Engineer: The target is the DUF4178 domain-containing protein from Salacisavirus pssm2: MGTRSRIGLQLEGQIISVYHHWDGYPEWLGVTLNKKFNTREKVEELIDGGDMSSCDSEYGWDYNYINGDEVKREVSAPTYYSERGEDCPPKISESITEYLDQTERTDGEYAYLFDNGEWTCYEIGQYKHGGVKGKILDIPAEFPARMAF

The starting antibody Fv is: VH: EVQLVESGGALVQPGRSLRLSCAASGFNLSRYIMHWVRQAPGKGLEWVSGITFFEDILGYADSVKGRFTISRDNAKNSLYLQVNSLRAEDTALYYCVKDRRFPGYSYSEDWLPDYWGQGTLVTVSS VL: DIVMTQFPLSLPVTPGEPASISCRSSQSVLFSNGNSLLDWYLQKPGQSPQLLIYLASNRSSGVPDRFSGSGSGTDFTLKISRVEAEDVGVYYCMQSVRSLTFGQGTRLEIK

Analyst: The structures and binding effects described here, however plausible, are predictions rather than measurements.

Engineer: Numbering each chain sequentially, what about VH F27Y with VL F31V and L100M?

Analyst: VH F27 grazes target W61, VL F31 rests against target Y25, E27, P144 and A148, and VL L100 touches target R146. The combination is predicted to be beneficial. VH Y27 also brushes target Y63, while VL M100 retains the arginine contact. VL V31 gives up target P144, but VL L37 now reaches both it and target R146. The smaller valine may let its neighbor settle closer, though no mutation is tested alone. All three carry forward.

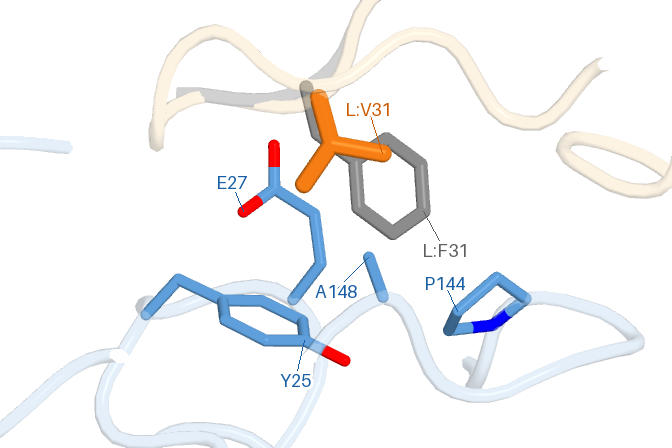
VL F31V beside target Y25, E27, P144 and A148, with the old side chain gray, the new one orange and target residues blue. Here and below, any dashes link polar atoms that lie close in one sampled model; a bond that most other predictions lack is treated as absent in the text.

Engineer: On that background, how do VH Y27F, P103F and Y107L fare?

Analyst: VH Y27 skims target W61 and Y63, VH P103 touches target N64, and VH Y107 has no consistent partner. The candidate is predicted to be strongly deleterious, with no reliable binding arrangement. Losing the rigid proline may reshape CDR-H3.

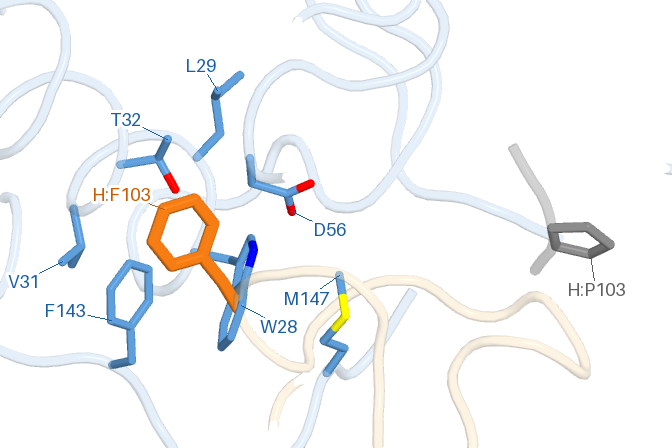
VH P103F overlaid on the earlier pose, near target W28, F143 and M147.

Engineer: And VH Y27F paired with VH N28T?

Analyst: Beside the tyrosine's light contacts, VH N28 lies against target W61 and hydrogen-bonds to its backbone. The pair is predicted to destabilize the complex greatly, leaving its geometry uncertain. The starting design accommodates VH F27, so suspicion falls on threonine, which may not reach that backbone.

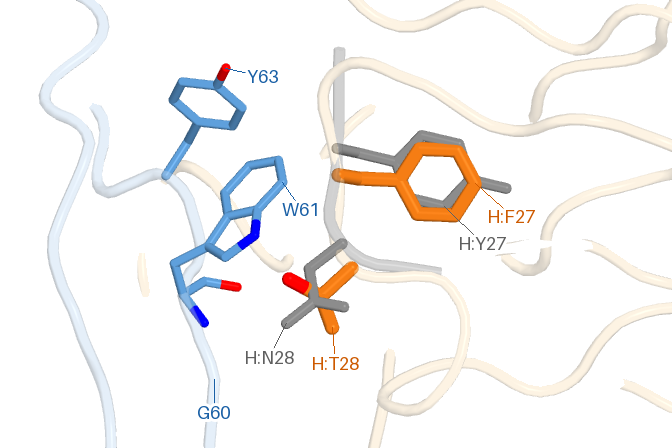
VH N28T and Y27F overlaid on the earlier pose, near target G60, W61 and Y63.

Engineer: What happens with VH R100F and VL L55H?

Analyst: VH R100 touches target F149 and the like-charged R146, and hydrogen-bonds to target M147's backbone. VL L55 covers target A148 and F149. A strongly deleterious effect is predicted, and no dependable placement emerges. Any relief of charge repulsion is perhaps outweighed by lost hydrogen bonding or a less hydrophobic contact.

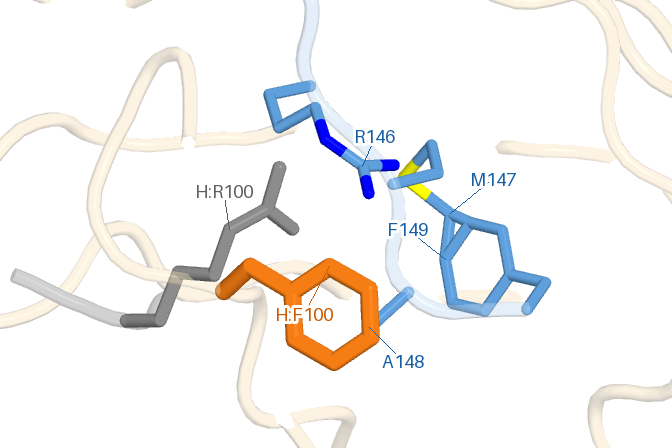
VH R100F with target R146, M147, A148 and F149.

Engineer: How about VH F54M with VL Y54W and S96L?

Analyst: VH F54 sits among target T32, K36, D56 and F143, and VL Y54 meets target F149. VL S96 makes backbone hydrogen bonds with target A145 and R146. These mutations are predicted to destabilize the complex severely. New contacts cannot be trusted, but leucine may crowd the closely paired backbones.

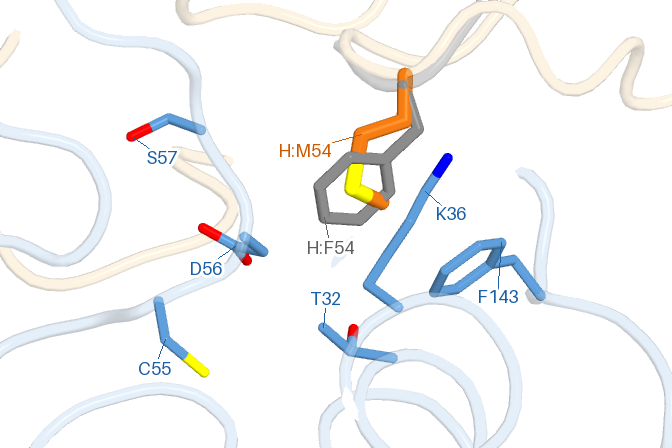
VH F54M overlaid on the earlier pose, near target T32, K36, D56 and F143.

Engineer: What of VH D56E and D99N with VL L37F?

Analyst: VH D56 touches target K35, VH D99 forms a salt bridge with target R146, and VL L37 contacts target P144, R146 and A148. This set is predicted to be highly deleterious, with no clear docking. Asparagine removes a charge partner for the arginine, and phenylalanine may be too bulky beside it.

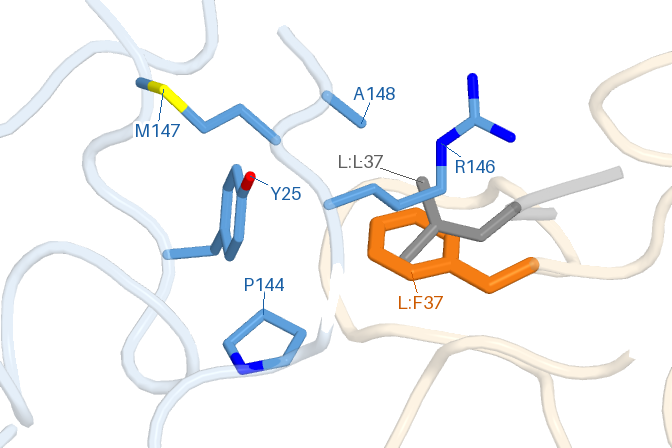
VL L37F with target Y25, P144, R146 and A148.

Engineer: Suppose the mutations are VH F54I, D99E and R101D.

Analyst: VH F54 occupies the patch around target F143, VH D99 pairs with target R146, and VH R101 pairs with target D56 while touching target M147. Severe destabilization is predicted, and the arrangement is unresolved. The charge reversal could repel target D56, though either other mutation may contribute.

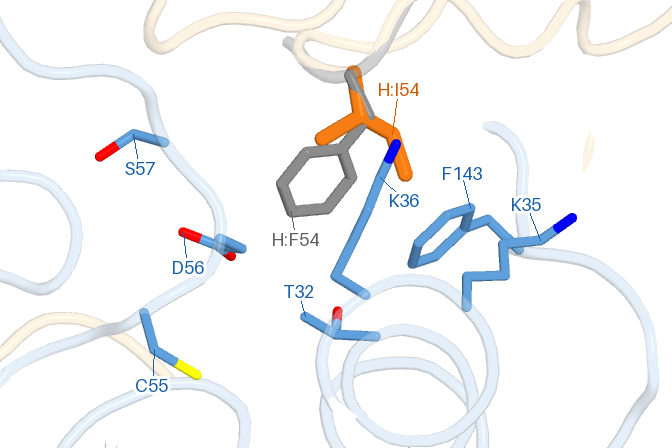
VH F54I overlaid on the earlier pose, near target T32, K36, D56 and F143.

Engineer: And VH D99W with VL D39Y?

Analyst: Both aspartates form salt bridges with target R146. Replacing them is predicted to be strongly deleterious. The antibody docks differently, and neither aromatic residue holds a steady target contact, suggesting that the acids help anchor the original orientation.

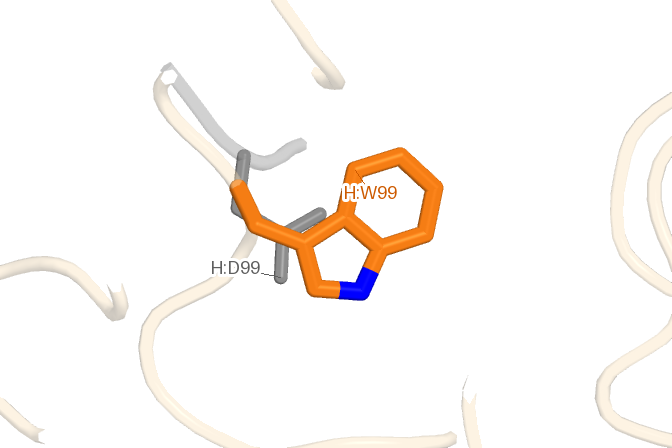
VH D99W with the old binder overlaid on the new pose and no target residue near enough to draw.

Engineer: What do VH Y105W and VL N33I do?

Analyst: VH Y105 contacts target V75, Y81 and R84, with a backbone hydrogen bond to the last. VL N33 hydrogen-bonds to target T3 and touches target Y25. The candidate is predicted to destabilize the complex greatly. In a shifted pose, VH W105 meets target T79 and R84, and VL I33 meets target Y25, Y110 and A148. Both hydrogen bonds vanish, as does one between VH Y32 and target D62, and the new packing apparently cannot compensate.

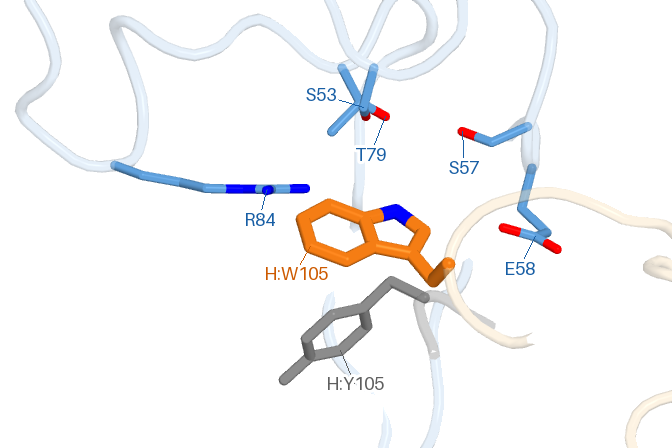
VH Y105W near target T79 and R84, with the old binder overlaid on the new pose.

Engineer: How does VH F53Y with VH D110R compare?

Analyst: VH F53 lies against target W28, D56 and S57, and VH D110 against target Y65. The prediction is strongly deleterious, without a trustworthy pose. Burying a hydroxyl or reversing a loop charge could each be costly.

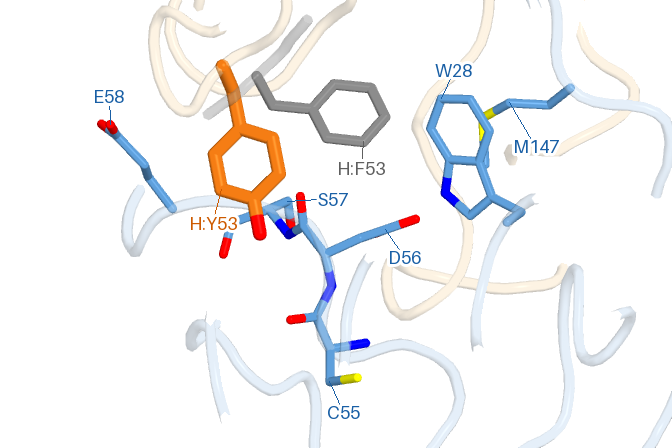
VH F53Y overlaid on the earlier pose, near target W28, D56 and S57.

Engineer: What about VH D56W, F102M and P103M?

Analyst: VH D56 touches target K35, VH F102 touches target M1, W22 and F149, and VH P103 touches target N64. Together they are predicted to be highly deleterious, leaving the placement unsettled. Losing an acid near lysine, an aromatic ring or loop stiffness might be responsible.

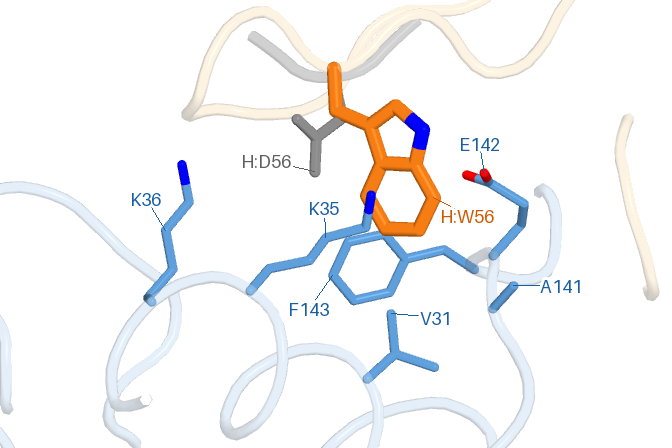
VH D56W overlaid on the earlier pose, near target K35, K36 and E142.

Engineer: And VH R100K with VH L112F?

Analyst: VH R100 bonds to target M147's backbone beside target R146 and F149, while VH L112 contacts target Y65. A large destabilization is predicted, with no credible docking. Lysine keeps the charge but may miss arginine's hydrogen-bond geometry, or the phenylalanine may not fit.

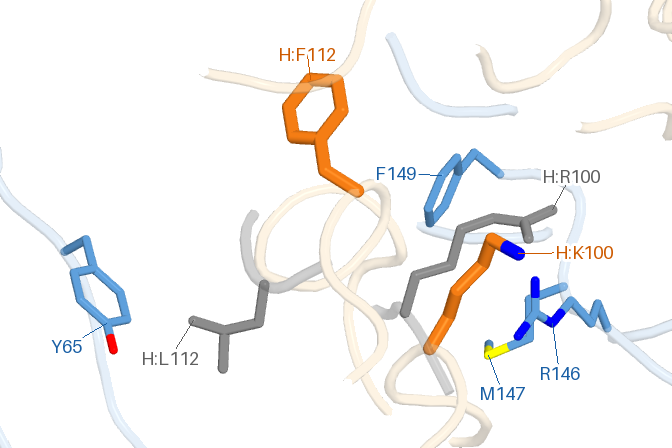
VH R100K and L112F overlaid on the earlier pose, near target Y65, R146, M147 and F149.

Engineer: What comes of VL S32I and Y54L?

Analyst: VL S32 touches target P26, makes backbone hydrogen bonds to target E27 and Y110, and also bonds to that glutamate through its hydroxyl. VL Y54 rests on target F149. The pair is predicted to stabilize the complex and becomes the best design so far.

VL I32 keeps the backbone bonds, adds one to target K128, and nestles among target P26, Y110, L137 and P140. VL L54 only grazes target R146. The pose shifts, bringing VH I33 onto target A145 and R146 and VH F53 onto target F143, while VH N28 leaves target W61. Isoleucine filling a hydrophobic patch is a plausible reason, but the two mutations are not separated.

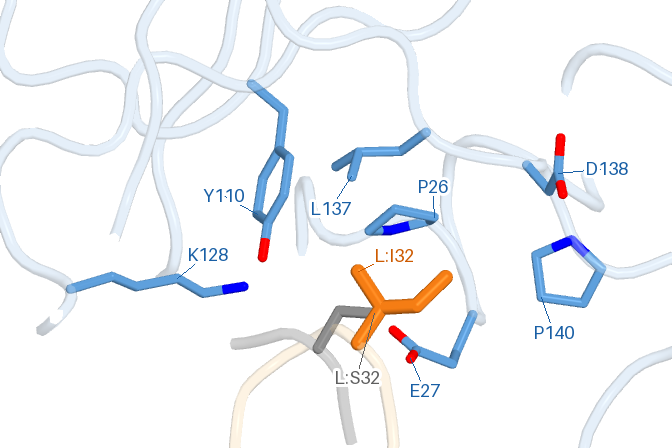
VL S32I with target P26, E27, Y110, K128, L137 and P140.

Engineer: From there, what about VH F102Y and Y107L with VL M94A?

Analyst: VH F102 now touches target E58, VH Y107 still lacks a steady partner, and VL M94 lies against target R146. The candidate is predicted to be strongly deleterious, and its binding mode is unclear. Alanine may leave a cavity beside the arginine.

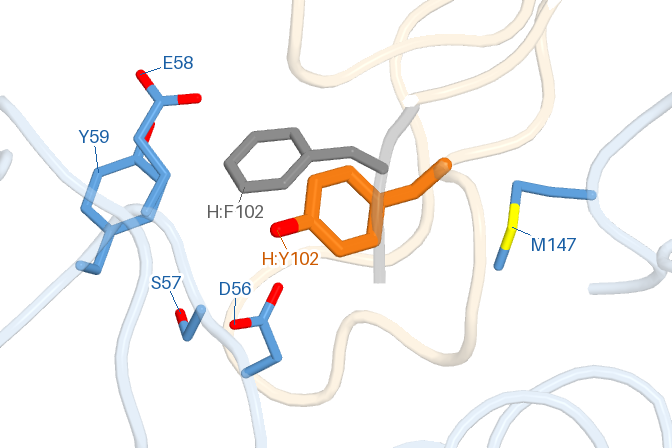
VH F102Y overlaid on the earlier pose, near target E58 and Y59.

Engineer: And VH F54W and G104F with VL N33S?

Analyst: VH F54 retains its patch around target F143, and the VH G104 backbone bonds to target D23. VL N33 touches target Y25 and hydrogen-bonds with target E27 and A148. These mutations are predicted to destabilize the complex severely, giving no reliable structure. The larger rings may clash, and serine may be too short to reach target A148.

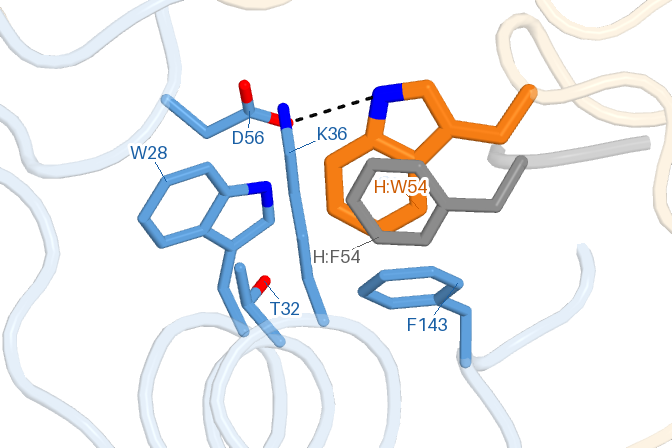
VH F54W with target W28, T32, K36, D56 and F143.

Engineer: Which design is best overall?

Analyst: The one carrying VH F27Y and VL F31V, S32I, Y54L and L100M, a combination predicted to be strongly beneficial relative to the start: VH: EVQLVESGGALVQPGRSLRLSCAASGYNLSRYIMHWVRQAPGKGLEWVSGITFFEDILGYADSVKGRFTISRDNAKNSLYLQVNSLRAEDTALYYCVKDRRFPGYSYSEDWLPDYWGQGTLVTVSS VL: DIVMTQFPLSLPVTPGEPASISCRSSQSVLVINGNSLLDWYLQKPGQSPQLLILLASNRSSGVPDRFSGSGSGTDFTLKISRVEAEDVGVYYCMQSVRSMTFGQGTRLEIK

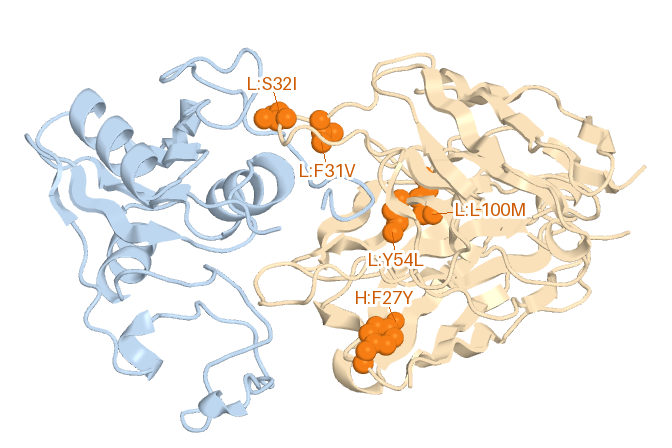
The whole final complex, with the target pale blue, the binder pale orange and side chains that differ from the start as orange spheres.

Engineer: What does this target want from a binder?

Analyst: The predictions favor surrounding target R146 with acids at VH 99, VH 114 and VL 39, supported by a hydrogen bond from VL Y41 and packing from VL M94. They favor phenylalanines at VH 53 and 54 against target W28 and F143, and hydrogen bonds to the backbone of the target's tail from VH H35, VH R100, VL N33, VL N35 and a small VL S96. Near target P26 and E27, they favor branched aliphatic residues at VL 31 and 32.

They argue against removing those acids, reversing CDR-H3 charges, replacing VH R100 or P103, and adding bulk beside the tail. Every candidate combines mutations, so each single-position preference remains an inference.